# Design review: a nanobody against Paramecium programmed cell death protein 5

The target is programmed cell death protein 5 from Paramecium.

Target sequence: MDQLDQKQLEQLKQQQAQKEQMEEIKKSILTQILTPEAKQRLANIKLVKPEKAELIEVQLCQWAKQGKITNQLSEDELIKLLEAAEGQKKQETKVTFQRRKLSSDDDDDI

Starting nanobody, numbered sequentially along its chain: DVQLVESGGGSVQAGGSLRLSCAASGRTSGILEVAWFRQAPGKEREFVVAIILVLGHTSYADSVKGRFTISVDNAKDTVYLQMNSLKPEDTAVYYCAAQLFGSGRADEFDYWGLGTQVTVSS

Co-folded model of the target and the binder:
């Protein structure tokens, strides 16, 4: 009876250590592939929307492991990724006709 | 809810070129990644190329590097695959696939086209 309880407890400790190791690997990858500004932005998002932040972190780590991320992601690129991942097609970050005056029917957007 | 339609397949002699198109429609603004896969008769489907749309990052299978080029026309919600120096081994049905907000698996894509046949003869 007591030996089974000790074995189950030891298995739980091993599972916890594996989870902590995986979190450290994830953080190491994210530190390599995110600029300091992007890393700080992701940390702030994690405070407000931890579920969404975790999904983005997993996606980024998977792309990094597949060799699909060759340059560090900027804060702007991270924001674009987060907006795409929401599944809502909102262009709230920037207007589509910035600095475009060539073929607009309205040269004066203000 | 995204629909993908491939076009541009056909028959060509070895050394020739083809340009495949993948037109996306529906709720396309949520697409994170587009990829091309191919499947020859009796073989498993294999990865060809992918692009992470938001980042512009591309990755190619070794068998097609230097011969195939992926590109995007955001105004038309269309992804292109330019295939040059085609070989008989490139004969397959080519599928376009799109991933919205991703799962954990490298080839787990949410939407797939019906495919377009590419045949390369000697």
């Amino acid at each position: 009876m007591d030996q089974l309880d000790q074995k189950q407890l030891e298995q739980l400790k091993q599972q916890q250590a594996q989870k902590e190791q995986m979190e450290e690997i994830k953080k190491s990858i994210l530190t390599q592939i995110l600029t300091p500004e992007a890393k700080q932005r992701l940390a702030n998002i994690k405070l407000v929307k931890p579920e969404k932040a975790e999904l983005i972190e997993v996606q980024l780590c998977q792309w990094a492991k597949q060799g699909k991320i060759t340059n560090q992601l900027s804060e702007d690129e991270l924001i674009k990724l987060l907006e795409a991942a929401e599944g809502q097609k909102k262009q709230e970050t920037k207007v589509t006709f910035q600095r475009r005056k060539l073929s607009s029917d309205d040269d004066d957007d203000i | 809810d995204v629909q993908l339609v491939e076009s541009g397949g056909g028959s060509v002699q070895a050394g020739g070129s083809l340009r495949l198109s993948c037109a996306a429609s529906g709720r396309t603004s949520g697409i994170l990644e587009v990829a091309w896969f191919r499947q020859a008769p009796g073989k498993e489907r294999e990865f060809v190329v992918a692009i992470i749309l938001v980042l512009g990052h591309t990755s190619y299978a070794d068998s097609v590097k230097g011969r195939f080029t992926i590109s995007v026309d955001n105004a038309k919600d269309t992804v292109y695959l330019q295939m040059n120096s085609l070989k008989p081994e490139d004969t397959a049905v080519y599928y376009c696939a799109a991933q919205l907000f991703g799962s954990g698996r490298a080839d787990e894509f949410d939407y797939w086209g019906l495919g377009t046949q590419v045949t390369v003869s000697s």

All structures and binding changes described here are computational predictions rather than measurements.

## 1. R27H/I52V

The R27H/I52V variant ranks lower than the starting nanobody, which remains the working design. Arg27 in CDR1 only grazes target Lys89, whereas Ile52 in CDR2 rests against target Trp63. Valine is a carbon shorter and may cover that ring less well, but the variant has no reliable pose and neither substitution is tested alone.

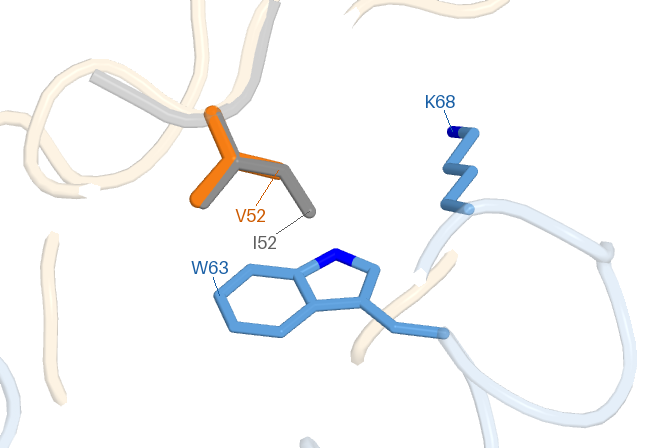
I52V overlaid on the earlier pose, with the old side chain gray, the new one orange and target Trp63 and Lys68 blue. In every panel, a dashed line is a polar contact in that particular model; a bond that most other predictions lack is treated as absent in the text.

## 2. S29G/S59R

With S29G/S59R, predicted affinity falls sharply. Both serines make marginal contacts, Ser29 in CDR1 with target Ala84 and Ser59 in CDR2 with target Lys68. Glycine could loosen CDR1 and arginine could repel the lysine, though the modelled complex is too uncertain to support either explanation.

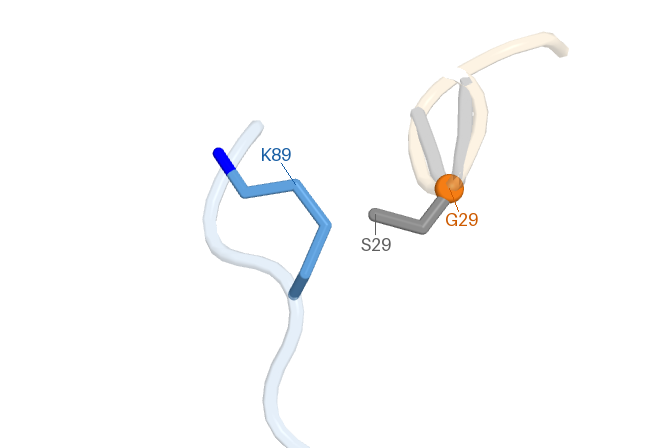
S29G overlaid on the earlier pose, with target Lys89.

## 3. V54M

V54M ranks far lower than the working design. Val54 in CDR2 lies against target Lys80, whose hydrocarbon stem offers a nonpolar surface. Methionine is also hydrophobic, so its length and flexibility are the likelier problem. Where it would sit cannot be predicted with confidence.

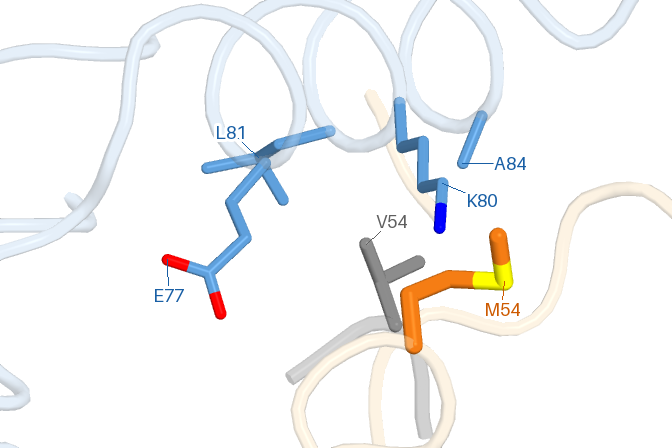
V54M overlaid on the earlier pose, with target Glu77, Lys80, Leu81 and Ala84.

## 4. S29E/S103E

Predicted affinity decreases steeply with S29E/S103E. Binder Ser29 brushes target Ala84, and Ser103 in CDR3 has no lasting target contact. The glutamates add bulk and negative charge that may be hard to accommodate, but no dependable pose emerges to show which one matters.

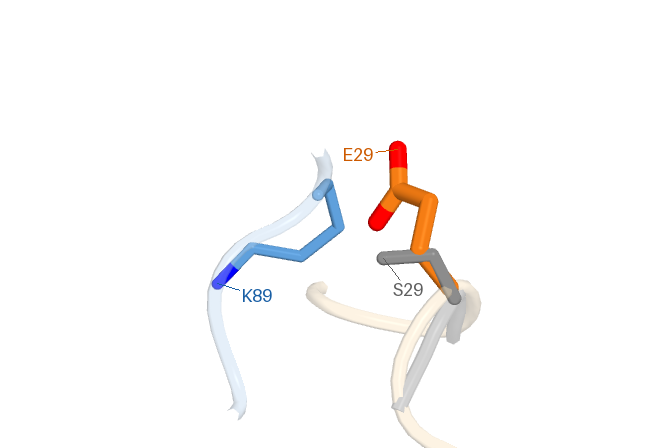
S29E overlaid on the earlier pose, with target Lys89.

## 5. F101W

F101W ranks about level with the working design and is not kept. Phe101 in CDR3 occupies a hydrophobic patch formed by target Leu55, Ile56 and Ala85. Tryptophan keeps these partners and also reaches target Leu81 and Ala84. Elsewhere, binder Ser29 gains a hydrogen bond to target Gln91, and binder Leu55 meets target Leu81. The broader contact brings no predicted advantage.

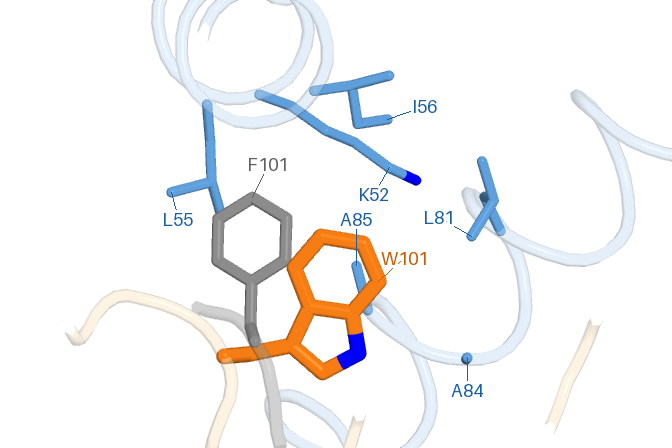
F101W with target Lys52, Leu55, Ile56, Leu81, Ala84 and Ala85.

## 6. Q99I

Q99I leaves predicted affinity essentially unchanged, and glutamine stays. Gln99 in CDR3 lightly touches target Gln59 and Trp63, while isoleucine retains only the light touch on Gln59. The nonpolar replacement apparently finds little surface to bury.

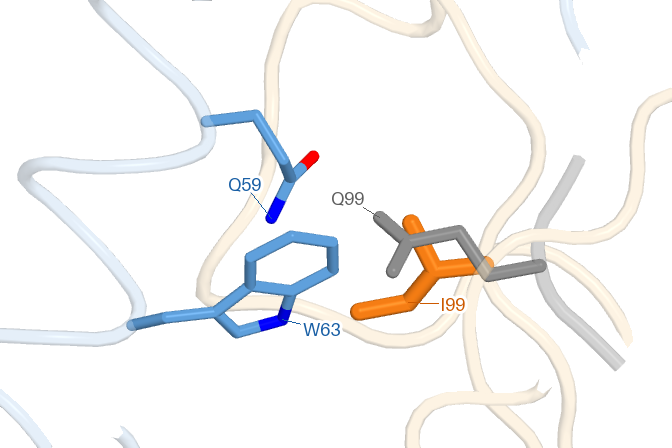
Q99I with target Gln59 and Trp63.

## 7. R27V/L55Q

The R27V/L55Q variant ranks lower. Binder Leu55 in CDR2 sits against target Leu73 and Glu77, while binder Arg27 is peripheral. A polar amide plausibly suits target Leu73 less than a leucine does. However, the variant cannot be placed reliably, and it shares the loss of Arg27 with variant 1, so either substitution could contribute.

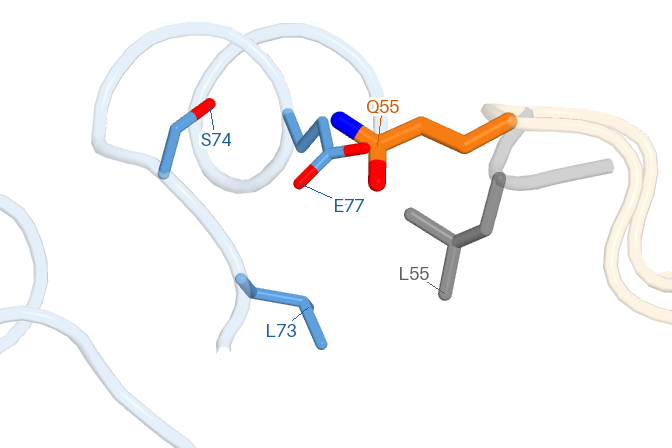
L55Q overlaid on the earlier pose, with target Leu73, Ser74 and Glu77.

## 8. F101L

With F101L, predicted affinity rises, and this variant becomes the working design. Leucine contacts target Leu55, Ile56 and Ala85 just as phenylalanine does, and binder Glu33 now also packs against target Trp63. Since tryptophan offers no gain, fit seems to matter more than size: a smaller aliphatic side chain may settle more comfortably against these helical residues.

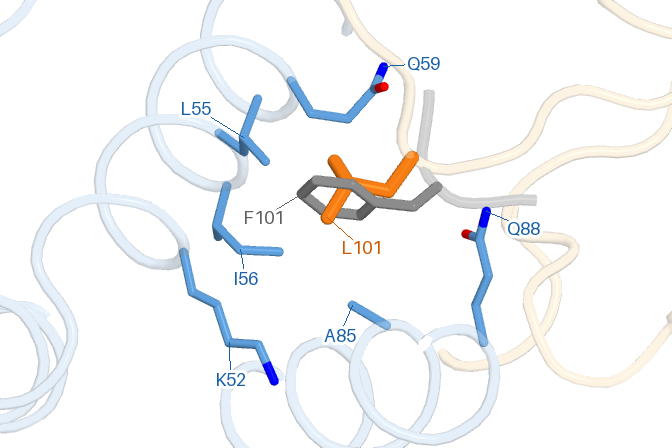
F101L with target Lys52, Leu55, Ile56, Gln59, Ala85 and Gln88.

## 9. D107G

D107G ranks about the same as the working design and is not carried forward. Asp107 in CDR3 only skims target Gln66. Glycine skims target Gln62 and Gln66, and binder Ser29 gains contact with target Gly87. The carboxylate appears to contribute little in this background.

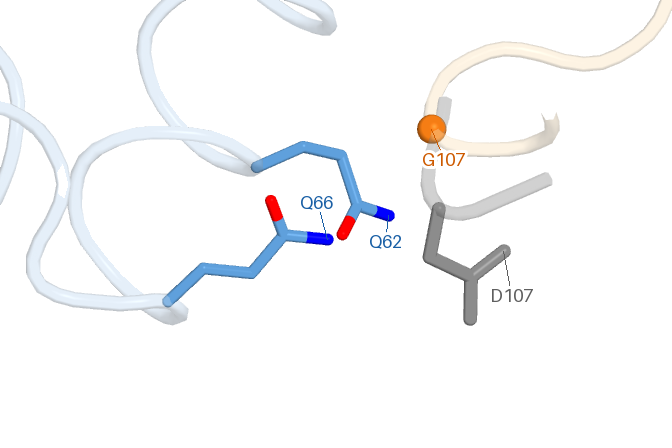
D107G with target Gln62 and Gln66.

## 10. D107L

Predicted affinity holds steady with D107L, so aspartate remains. Leucine gives up the faint contact with target Gln66 and finds no consistent partner. Together with the glycine result, this suggests a tolerant position at the rim of the interface.

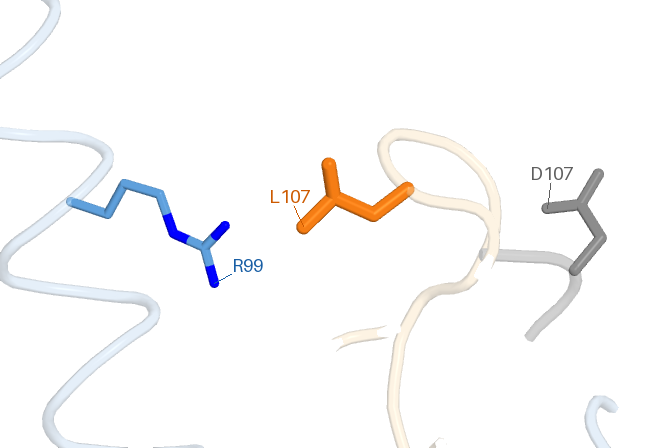
D107L with the earlier binder overlaid on the new pose, showing target Arg99.

## 11. H57F

H57F ranks higher and joins F101L in the working design. His57 in CDR2 hydrogen-bonds to the backbone of target Lys68 in the starting complex, but after F101L it only loosely touches target Lys68 through Asn71, Leu73 and Glu77. Phenylalanine packs against target Ile69 and Leu73, and its nonpolar ring probably suits these loop side chains better than an imidazole. Elsewhere, binder Leu32 gains contact with target Ala85, while binder Leu100 loses its packing against target Gln88.

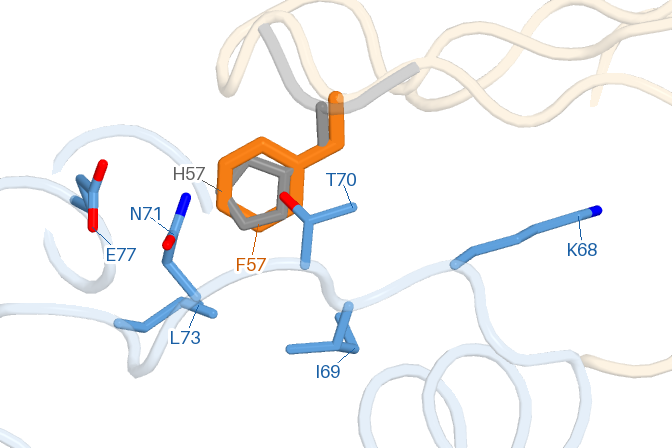
H57F with target Lys68, Ile69, Thr70, Asn71, Leu73 and Glu77.

## 12. S103Y

S103Y makes no appreciable difference to predicted affinity and is not retained. Neither serine nor tyrosine holds a target contact from this CDR3 position, so the ring seems to go unused. Binder Leu101 picks up target Gln59 without a change in rank.

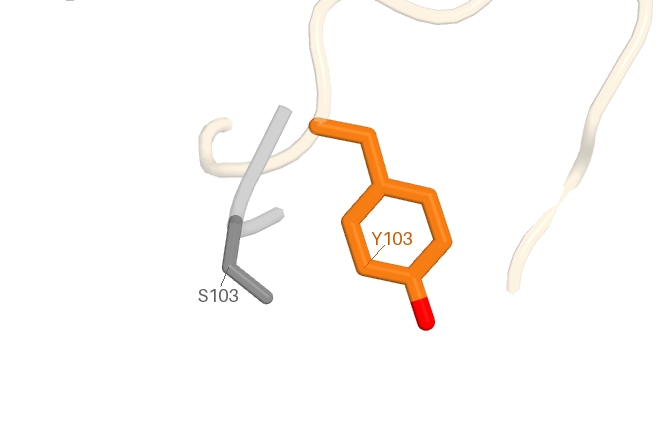
S103Y with the earlier binder overlaid on the new pose and no target residue near enough to draw.

## 13. S59T/S103R

Predicted affinity increases with S59T/S103R, and both substitutions enter the working design. Binder Thr59 packs against target Lys68, which serine only grazes, while binder Arg103 has no persistent partner. Target Gln59 gains packing from binder Leu101 and a hydrogen bond from the backbone of binder Ala106. Threonine's extra methyl group offers a plausible explanation, but arginine could act through loop shape or overall charge, and neither is tested alone.

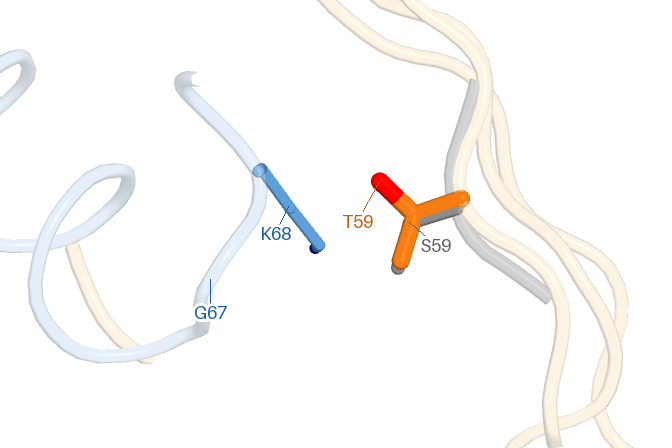
S59T with target Gly67 and Lys68.

## 14. L101G/D107N

The L101G/D107N variant ranks far lower. In the working design, Leu101 covers target Leu55, Ile56, Gln59 and Ala85, and Asp107 now rests on target Gln62. The variant shifts its pose, leaving Gly101 faintly touching target Asn71, Leu73 and Glu77, and Asn107 hydrogen-bonded to target Lys80. Binder Val54 loses target Lys80, and binder Ala106 loses both its packing and its hydrogen bond with target Gln59. Removal of a hydrophobic anchor is the likely cause, given the earlier tolerance at position 107, although the pair does not isolate it.

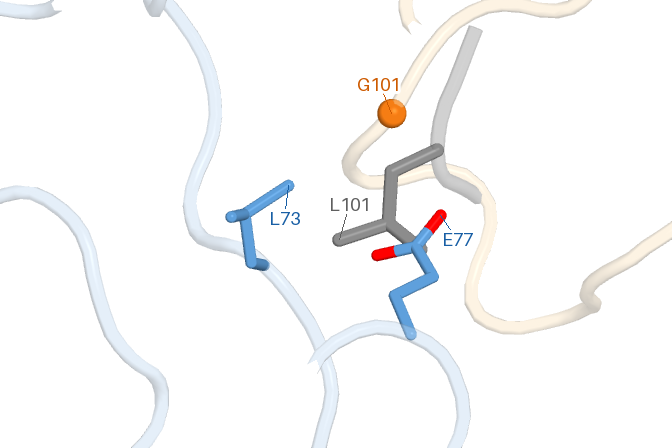
L101G with the earlier binder overlaid on the new pose, showing target Leu73 and Glu77.

## 15. L101Y

With L101Y, predicted affinity falls. Tyrosine keeps target Leu55, Ile56 and Ala85 but no longer packs against target Gln59, and binder Leu32 loses its packing with target Ala84 and Ala85. The larger ring may disturb the seating of CDR1. This fits the earlier results, in which phenylalanine trails leucine and tryptophan only matches phenylalanine.

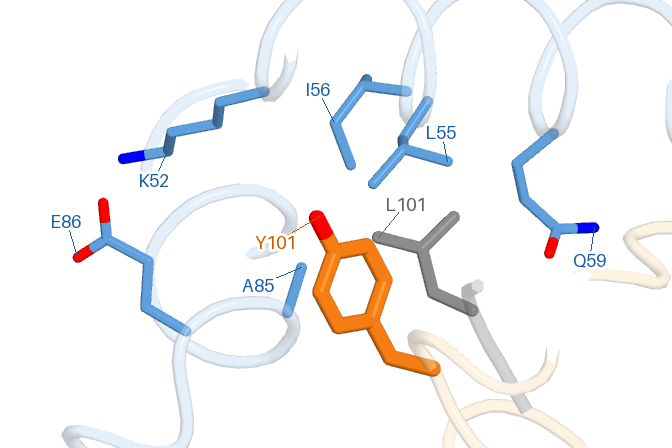
L101Y with target Lys52, Leu55, Ile56, Gln59, Ala85 and Glu86.

## 16. R27F/S29D

R27F/S29D ranks far lower than the working design. Before substitution, binder Arg27 has no stable contact, and binder Ser29 just reaches target Ala84, Gly87 and Gln88. The variant has no trustworthy pose, and these sparse contacts do not explain so large a loss. Aspartate might be repelled by target Glu86, but charge cannot account for the poor result of the variant carrying Gly29. A role for serine in shaping CDR1 would fit all the variants at this position, though each carries a second substitution.

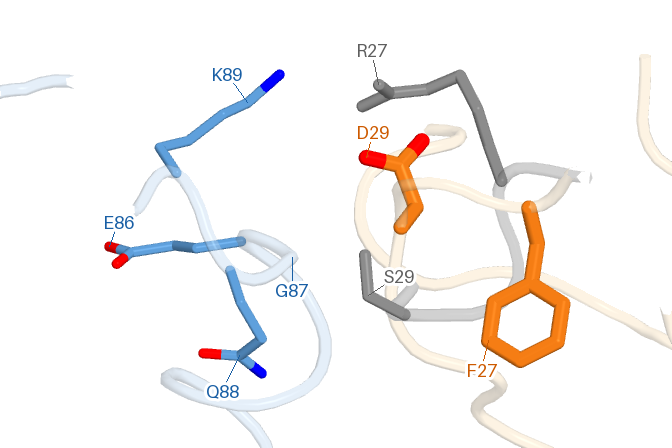
R27F/S29D overlaid on the earlier pose, with target Glu86, Gly87, Gln88 and Lys89.

## 17. I52L/D107G

Predicted affinity decreases greatly with I52L/D107G. Binder Ile52 lies against target Trp63 and binder Asp107 against target Gln62, while the variant's placement is uncertain. D107G alone is neutral in variant 9, which suggests that the tryptophan favors isoleucine's branching over leucine's. That inference is tentative, because Asp107 makes closer contact in this background.

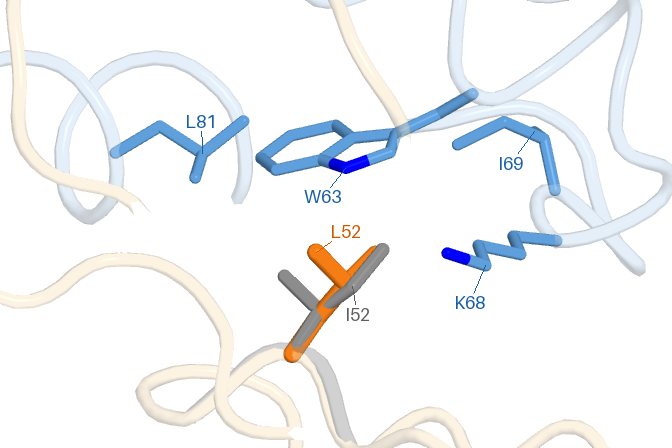
I52L overlaid on the earlier pose, with target Trp63, Lys68, Ile69 and Leu81.

## The resulting design

The best design is variant 13, carrying H57F/S59T/F101L/S103R. It ranks far higher than the starting nanobody, and its interface is predicted with moderate confidence.

Final sequence: DVQLVESGGGSVQAGGSLRLSCAASGRTSGILEVAWFRQAPGKEREFVVAIILVLGFTTYADSVKGRFTISVDNAKDTVYLQMNSLKPEDTAVYYCAAQLLGRGRADEFDYWGLGTQVTVSS

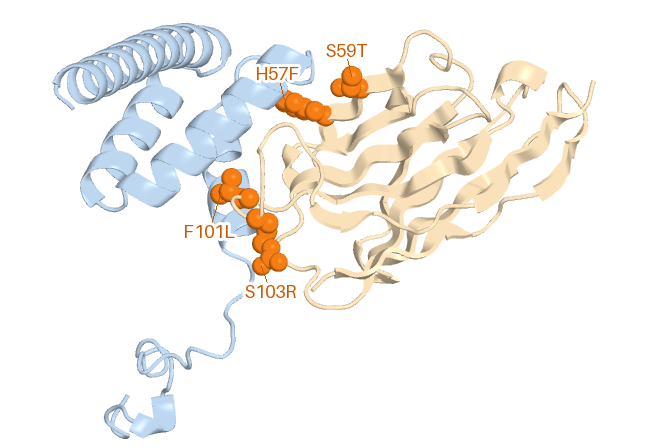
The final complex, with the target pale blue, the binder pale orange and the side chains changed from the start as orange spheres.

## What this target wants from a binder

The predictions favor closely fitted hydrophobic side chains. The clearest single gains are leucine at binder position 101, against target Leu55, Ile56 and Ala85, and phenylalanine at position 57, against target Ile69 and Leu73.

The favored design surrounds target Trp63 with binder Leu32, Ile52 and Glu33. That glutamate hydrogen-bonds to the tryptophan and forms a salt bridge with target Lys68, which binder Thr59 and framework Phe47 also contact. Positions 32, 33 and 47 are untested. Compact Val54 and nonpolar Leu55 of the binder together cover target Leu73, Glu77, Lys80, Leu81 and Ala84, while binder Gln99 and the Ala106 backbone hydrogen-bond to target Gln59.

The predictions disfavor methionine at binder position 54 and aromatic rings in place of Leu101. Paired substitutions argue, less conclusively, against glycine at 101, glutamine at 55, arginine at 59, glutamate at 103, and replacing Ile52, Ser29 or Arg27. Added hydrophobic bulk at 99, 103 or 107 brings no predicted benefit, so it is best reserved for positions facing a nonpolar target surface.